Reshaping a nanobody against a transposase

The surface this nanobody covers is mostly helical, with a few loops, and mixes nonpolar side chains with several arginines. It belongs to an IS116/IS110/IS902 family transposase from Actinomycetota. Every structure and binding effect described here comes from computation, not measurement.

Target sequence: MAESSTTLTELHGIGDLLAAKILTRTAGVGRFRSEAAFASYCGVAPLEVSSGDVKRHRLSRAGDRQLNSALHVMAITQIRHPTPGQAYYQRKRAEGKGHKEALRCLKRRLADVVYRTMLRDRDPSLIAPA

Starting nanobody: QVQLQESGGGLVQAGGSLTLSCAVSGLTSSDPTIGWFRQAPGKEREFVAAIIATFDTAYYTDSVKGRFTISRDNAKNTVFLQMNSLKPEDTAVYYCAAATRFSFYWPTSESDYDYWGQGTQVTVSS

Structure prediction before any mutation:
Amino acid sequence: MAESSTTLTELHGIGDLLAAKILTRTAGVGRFRSEAAFASYCGVAPLEVSSGDVKRHRLSRAGDRQLNSALHVMAITQIRHPTPGQAYYQRKRAEGKGHKEALRCLKRRLADVVYRTMLRDRDPSLIAPA
Amino acid sequence: QVQLQESGGGLVQAGGSLTLSCAVSGLTSSDPTIGWFRQAPGKEREFVAAIIATFDTAYYTDSVKGRFTISRDNAKNTVFLQMNSLKPEDTAVYYCAAATRFSFYWPTSESDYDYWGQGTQVTVSS
Repeated sequence: MAESSTTLTELHGIGDLLAAKILTRTAGVGRFRSEAAFASYCGVAPLEVSSGDVKRHRLSRAGDRQLNSALHVMAITQIRHPTPGQAYYQRKRAEGKGHKEALRCLKRRLADVVYRTMLRDRDPSLIAPA
Repeated sequence: QVQLQESGGGLVQAGGSLTLSCAVSGLTSSDPTIGWFRQAPGKEREFVAAIIATFDTAYYTDSVKGRFTISRDNAKNTVFLQMNSLKPEDTAVYYCAAATRFSFYWPTSESDYDYWGQGTQVTVSS
């Protein structure tokens, strides 16, 4: 972990311990084909989205709880402070979503951010096309 | 290669409205934050409003809440600042700025932004 290069800690509100957990449980972002695949692995996407992917559901169970827990910590931190995530959560609540549903929406957005950050760390060309 | 161009500035009577646009090119991040700052004569540049793409949520400085609305188009290449109920104290050069990284806190400081436009003058006459 100390030898790994990551910009996850540049996401304000993610400390070294949480970043290390995310990197360890992801086991290489390249194994995921999309944001949706990563979100499903983290348990923050609808279960039925992965049609025909029974094997993918089995694989995601091995690491889902700890990644889901990391996203949960990120989301709770966001909603406890006057933050962009709090504003998003509150908007979802105003639209009629319950606490768990609104929190899941927030976690999904955070999963996308985490995925994109890890992908960018692996291949910087994905962030600055000429 | 990231470029921001403001437009829509001009002279308007107090109580009037004006829409500023910020055309963004070269930005490939899927998590950009676009902010508006303004600088009145003899004053430091100050934060006005920001929109964060990740959540499509906005934040406003207190003096413009309820009067200004920040938004972006469906193509996500243009950000707008709708300014209503304008006051003489809103007179300033308005700058748009872009931050390419997600932040857990509202990026209200100039140092939070990586790219800046050239500015557009807004003058509100009494």

Each mutant is built on the baseline, the best design so far, and compared with it. All swaps are in the binder, and three-letter names denote target residues unless marked otherwise.

What happens with serine 30 to glycine in CDR1, threonine 54 to glutamate in CDR2, and phenylalanine 104 to aspartate plus tyrosine 105 to tryptophan in CDR3? The serine hydrogen-bonds to Arg116, the threonine touches Val113, the phenylalanine meets a patch including His12, Met74 and Gln78, and the tyrosine rests on Thr83.

Prediction: The swaps are tolerated, with little change, so the baseline stays. The aspartate hydrogen-bonds to His12 and Gln78, and the tryptophan spreads across His12 and Pro82 through Pro84, perhaps offsetting lost bonds to Arg116.

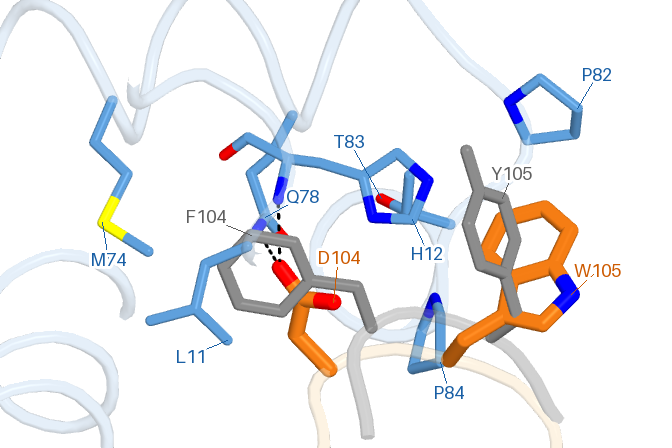
Phenylalanine 104 to aspartate and tyrosine 105 to tryptophan near His12 and Gln78, with old side chains gray, new ones orange and target residues blue. Here and below, any dashes link polar atoms that lie close in one sampled model; only those that persist from model to model count as bonds in the text.

How about aspartate 31 to isoleucine and proline 32 to tyrosine in CDR1? The aspartate forms a salt bridge with Arg116, while the proline has no lasting contact.

Prediction: Computed binding goes up, and both swaps are kept. The isoleucine finds no regular partner, but the tyrosine lies against Arg116 and Arg120. Aromatic rings pair well with arginine, which may outweigh the lost salt bridge.

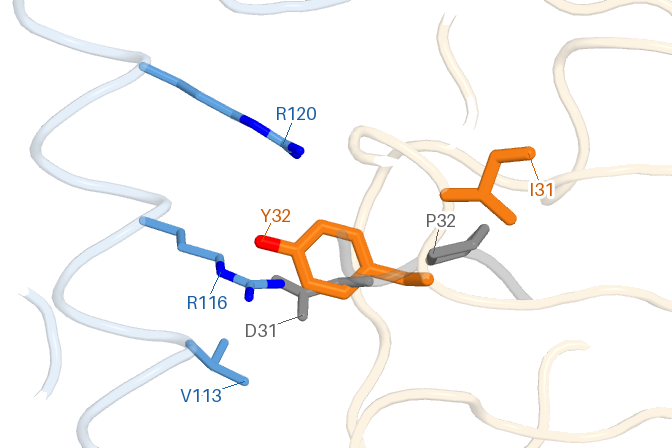
Aspartate 31 to isoleucine and proline 32 to tyrosine beside Arg116 and Arg120.

What comes of threonine 57 to arginine in CDR2, with serine 103 to lysine and tyrosine 115 to glycine in CDR3? The threonine touches Ala87 and Tyr88, the serine grazes Pro84, and the tyrosine meets Ala128.

Prediction: The set is predicted to be severely damaging, and no reliable complex emerges. Two added positive charges may suit this arginine-rich surface poorly.

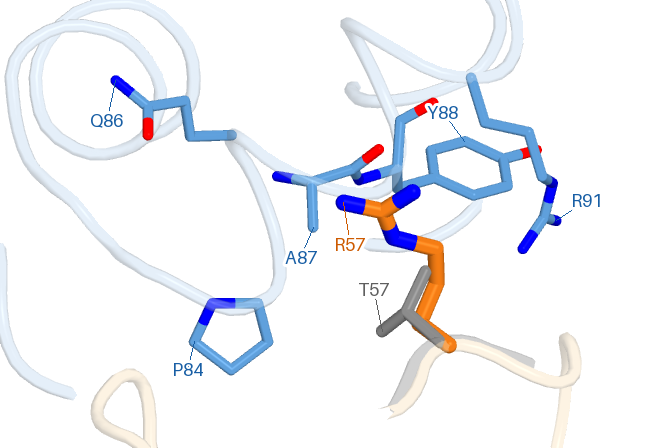
Threonine 57 to arginine, overlaid on the baseline pose near Tyr88 and Arg91.

What do phenylalanine 55 to leucine in CDR2 and tyrosine 105 to proline do? The phenylalanine sits in a pocket of Pro84, Gly85, Tyr88, Leu106 and Arg109. The tyrosine touches Thr83 and hydrogen-bonds to His12.

Prediction: Computed binding goes down. The nanobody docks differently, with the leucine on Pro82 and the proline hardly engaged, suggesting that one or both rings help set its orientation.

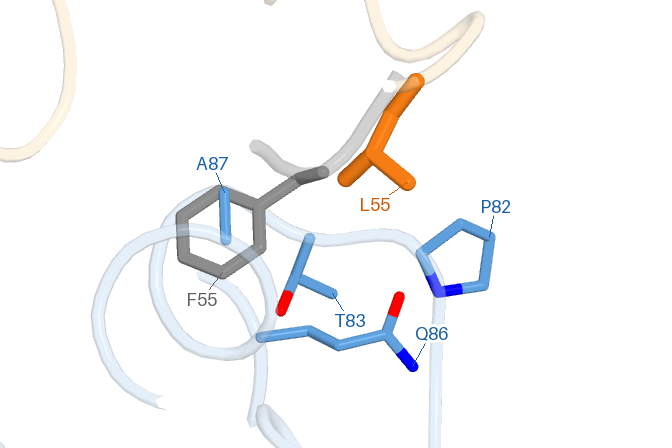
Phenylalanine 55 to leucine near Pro82 and Thr83, in the mutant's pose.

What about phenylalanine 55 to methionine and aspartate 56 to tyrosine, with phenylalanine 102 to tyrosine and phenylalanine 104 to leucine in CDR3? Position 55 fills its pocket, the backbone of 56 hydrogen-bonds to Arg91, 102 touches Leu11 and Val113, and 104 meets His12, Met74, Gln78 and Leu110.

Prediction: This mutant is computed to be highly unfavorable and has no dependable placement. Altering three contacting rings together may disturb too much packing.

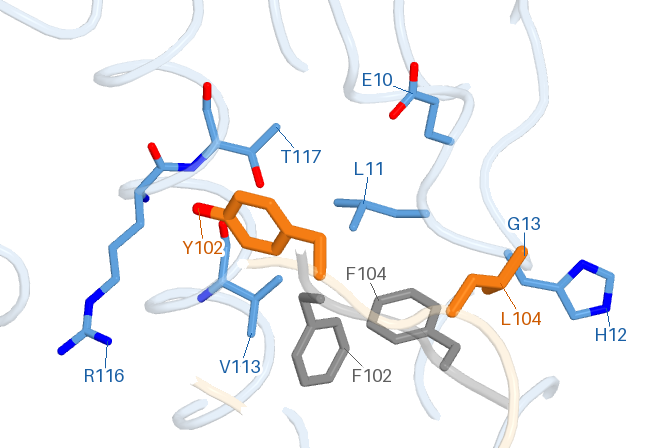
Phenylalanine 102 to tyrosine and phenylalanine 104 to leucine, overlaid near Leu11, His12 and Val113.

How do isoleucine 52 to arginine and alanine 53 to glycine in CDR2 fare alongside serine 103 to glycine and tyrosine 105 to glycine? The isoleucine touches Pro84, the serine brushes it, the alanine lacks a partner, and the tyrosine meets His12 and Thr83.

Prediction: Computed binding drops sharply, leaving the docking uncertain. Three glycines could make the loops too flexible.

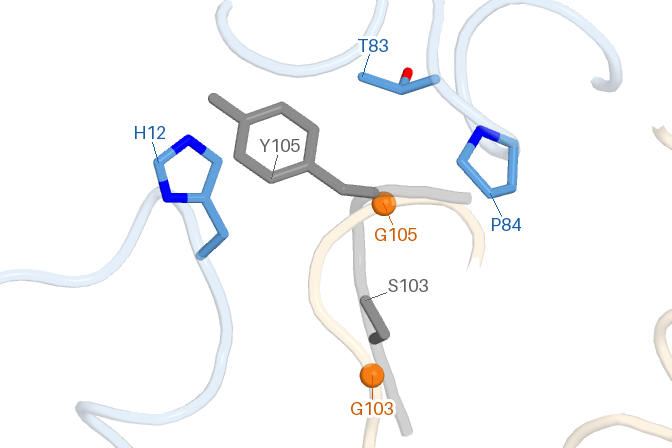
Serine 103 and tyrosine 105 to glycine, overlaid near His12, Thr83 and Pro84.

What follows from phenylalanine 55 to asparagine and tyrosine 115 to valine? The first ring occupies the Tyr88 pocket, and the second leans on Ala128.

Prediction: The pair is predicted to impair binding greatly, with no trustworthy pose. A small polar amide is probably a poor filling for a largely nonpolar pocket.

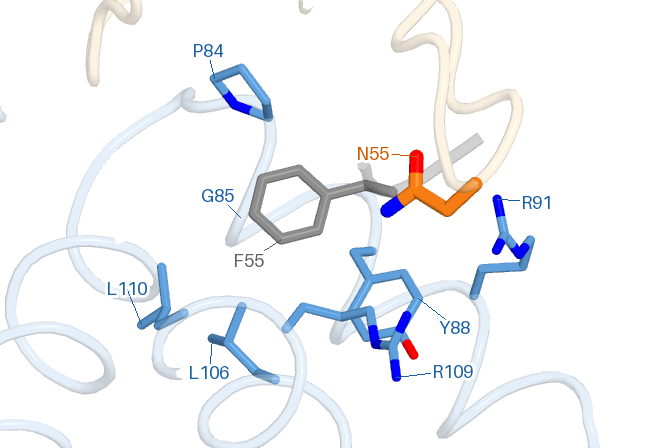
Phenylalanine 55 to asparagine, overlaid among Pro84, Tyr88 and Leu106.

What of phenylalanine 55 to tryptophan, aspartate 56 to asparagine and tyrosine 105 to leucine? The originals contact the pocket, Arg91, and His12 with Thr83, respectively.

Prediction: Computed binding falls steeply, and the complex is unresolved. Tryptophan may be too bulky, or the lost negative charge near Arg91 may matter.

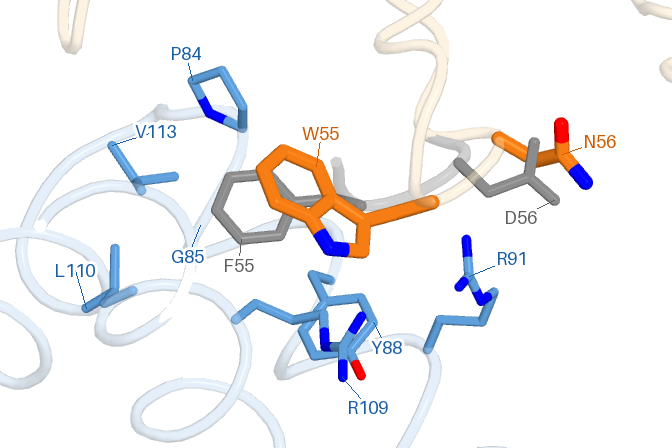
Phenylalanine 55 to tryptophan and aspartate 56 to asparagine, overlaid near Tyr88 and Arg91.

How does CDR2 take isoleucine 52 to asparagine, alanine 53 to leucine and threonine 54 to valine? The isoleucine rests on Pro84, the alanine has no stable contact, and the threonine skims Arg109 and Val113.

Prediction: The trio is predicted to be advantageous and enters the baseline. Valine nestles against Arg109 and Val113, asparagine stays on Pro84, and leucine remains unengaged. The binder's Thr57 gains a hydrogen bond to the Pro84 backbone. Trading a hydroxyl for a methyl at 54 plausibly improves nonpolar packing.

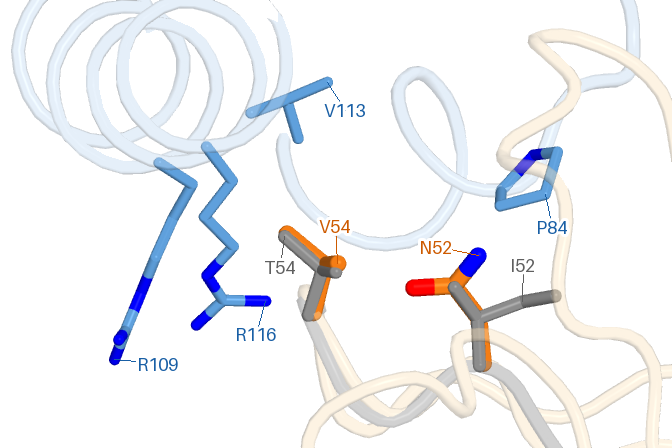
Isoleucine 52 to asparagine and threonine 54 to valine near Pro84, Arg109 and Val113.

What happens with valine 54 to threonine, phenylalanine 55 to tyrosine and phenylalanine 102 to leucine? The valine touches Arg109 and Val113, ring 55 fills the pocket, and ring 102 meets Leu11 and Val113.

Prediction: The combination is computed to be unfavorable. Tyrosine and leucine keep their predecessors' partners, but threonine makes only glancing contact, consistent with a nonpolar preference at 54.

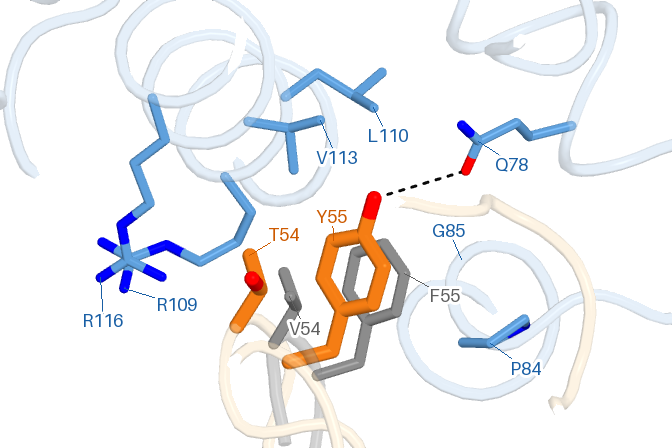
Valine 54 to threonine and phenylalanine 55 to tyrosine near Pro84, Arg109 and Val113.

How about tyrosine 32 to glutamine, phenylalanine 55 to glycine, threonine 100 to phenylalanine and tyrosine 105 to serine? The three existing rings contact Arg116, the pocket, and His12 with Thr83. The CDR3 threonine has no consistent partner.

Prediction: These swaps are predicted to be very damaging, and no convincing arrangement appears. Stripping away three interface rings is the likely cause.

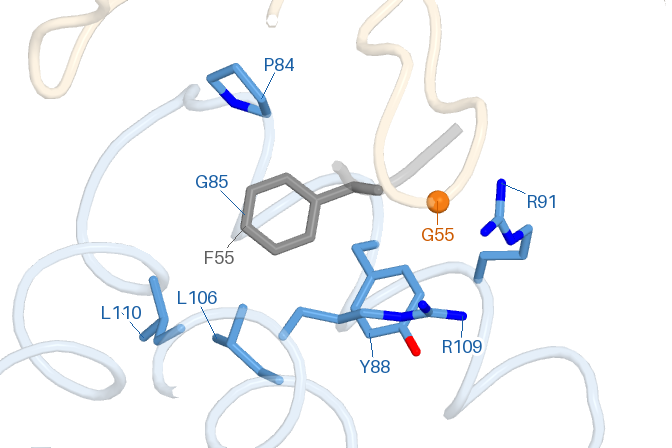
Phenylalanine 55 to glycine, overlaid among Tyr88, Leu106 and Arg109.

What do tyrosine 32 to phenylalanine and asparagine 52 to tyrosine bring? The old residues lie against Arg116 and Pro84, respectively.

Prediction: Computed binding goes down. Both contacts persist and the phenylalanine adds Val113, so the contacts do not explain the loss.

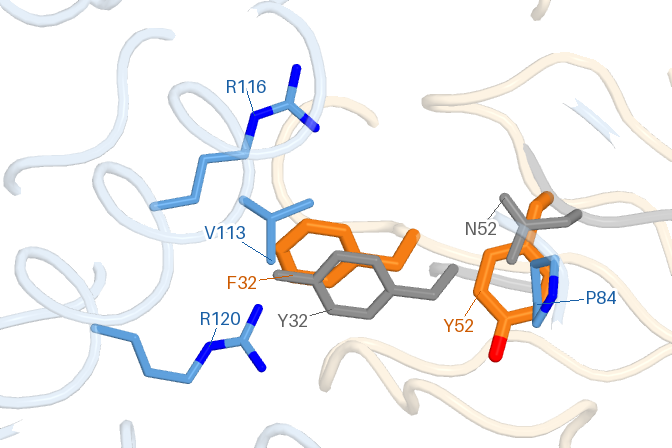
Tyrosine 32 to phenylalanine and asparagine 52 to tyrosine near Arg116 and Pro84.

What comes of valine 54 to isoleucine and alanine 58 to proline in CDR2, with phenylalanine 102 to tryptophan and proline 107 to serine in CDR3? The valine meets Arg109 and Val113, the phenylalanine meets Leu11 and Val113, and the others make no lasting contact.

Prediction: The mutant is predicted to improve binding and becomes the baseline. The swapped positions gain no partners, but the binder's Phe55 reaches Leu110 and its Phe104 exchanges Met74 for His81 and Thr83. Larger side chains may fit more snugly around Val113, or the proline changes may reshape the loops.

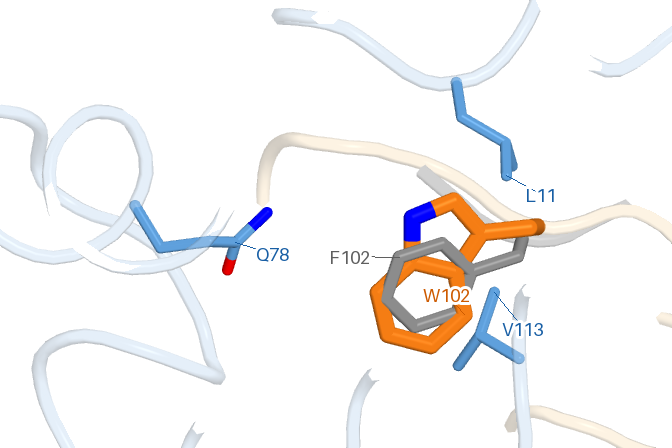
Phenylalanine 102 to tryptophan beside Leu11, Gln78 and Val113.

How do phenylalanine 55 to leucine and tyrosine 105 to histidine fare? The phenylalanine fills its pocket, and the tyrosine now rests on Pro82 and Thr83.

Prediction: They are predicted to impair binding. Leucine stays in the pocket but misses Gly85, Leu106 and Leu110, while histidine only brushes His12 and Pro84. Both may be too small.

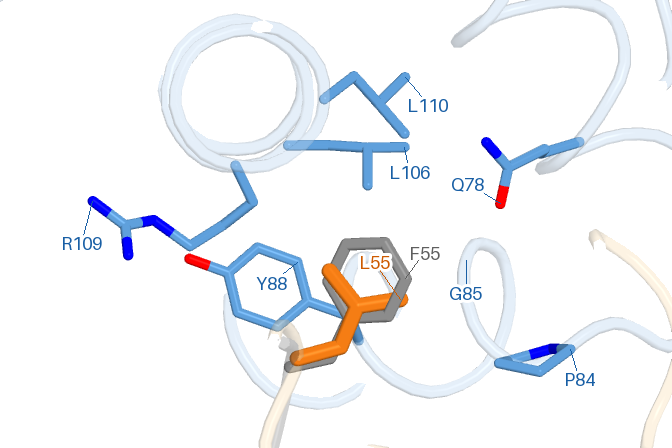
Phenylalanine 55 to leucine among Tyr88, Leu106 and Leu110.

What about serine 29 to proline and serine 30 to asparagine in CDR1, with threonine 100 to lysine and aspartate 114 to arginine in CDR3? Both serine backbones hydrogen-bond to Arg120, and the first also to Arg116. The threonine grazes Arg120 and Ala128, and the aspartate is unengaged.

Prediction: The set is computed to be unfavorable. Proline touches Ile127 and asparagine touches Arg120, while neither new positive residue finds a partner. The lost backbone bonds may account for the decline.

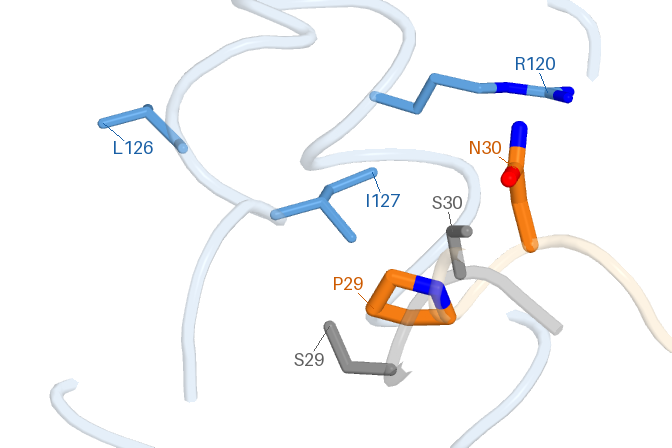
Serine 29 to proline and serine 30 to asparagine near Arg120 and Ile127.

What follows from isoleucine 31 to leucine, aspartate 56 to phenylalanine and tyrosine 115 to tryptophan? The isoleucine skims Arg116 and Arg120, the aspartate's backbone bonds to Arg91, and the tyrosine touches Ala128.

Prediction: Computed binding drops a long way. With no credible pose, contacts cannot show why, though losing the aspartate's charge could contribute.

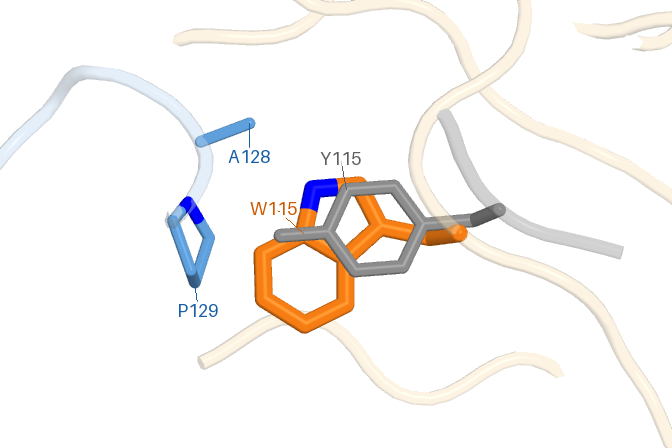
Tyrosine 115 to tryptophan beside Ala128 and Pro129.

The best design carries the binder residues Ile31, Tyr32, Asn52, Leu53, Ile54, Pro58, Trp102 and Ser107. Its interface is confidently modelled, and its predicted binding is far better than the starting nanobody's.

Final sequence: QVQLQESGGGLVQAGGSLTLSCAVSGLTSSIYTIGWFRQAPGKEREFVAAINLIFDTPYYTDSVKGRFTISRDNAKNTVFLQMNSLKPEDTAVYYCAAATRWSFYWSTSESDYDYWGQGTQVTVSS

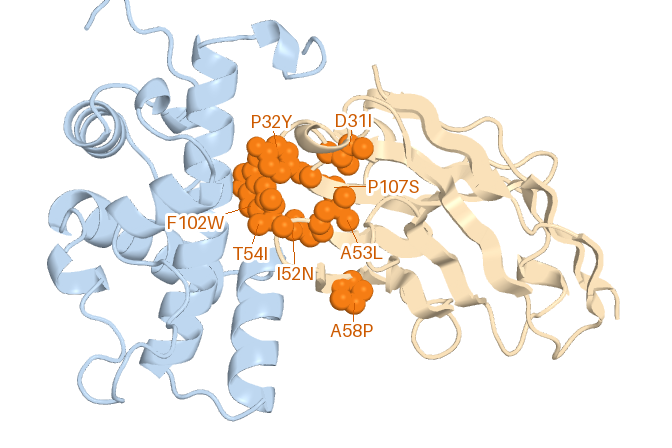
The final complex, with the target pale blue, the binder pale orange and changed side chains as orange spheres.

For this target, the predictions favor the binder's Phe55 in the pocket formed around Pro84, Tyr88 and Leu106. Around Val113, they favor a branched nonpolar side chain at binder position 54 and a large aromatic at 102. Binder rings at 104 through 106 cover His12 and the region around Thr83, while tyrosine 32 and the CDR1 backbone engage the Arg116 and Arg120 patch.

The predictions discourage replacing phenylalanine 55, even with another aromatic, and shrinking tyrosine 105. Every mutant that alters the binder's Asp56, Ser103 or Tyr115 is also computed to bind far worse. Because swaps always come in groups here, these are patterns across mutants, and no single swap's contribution is established.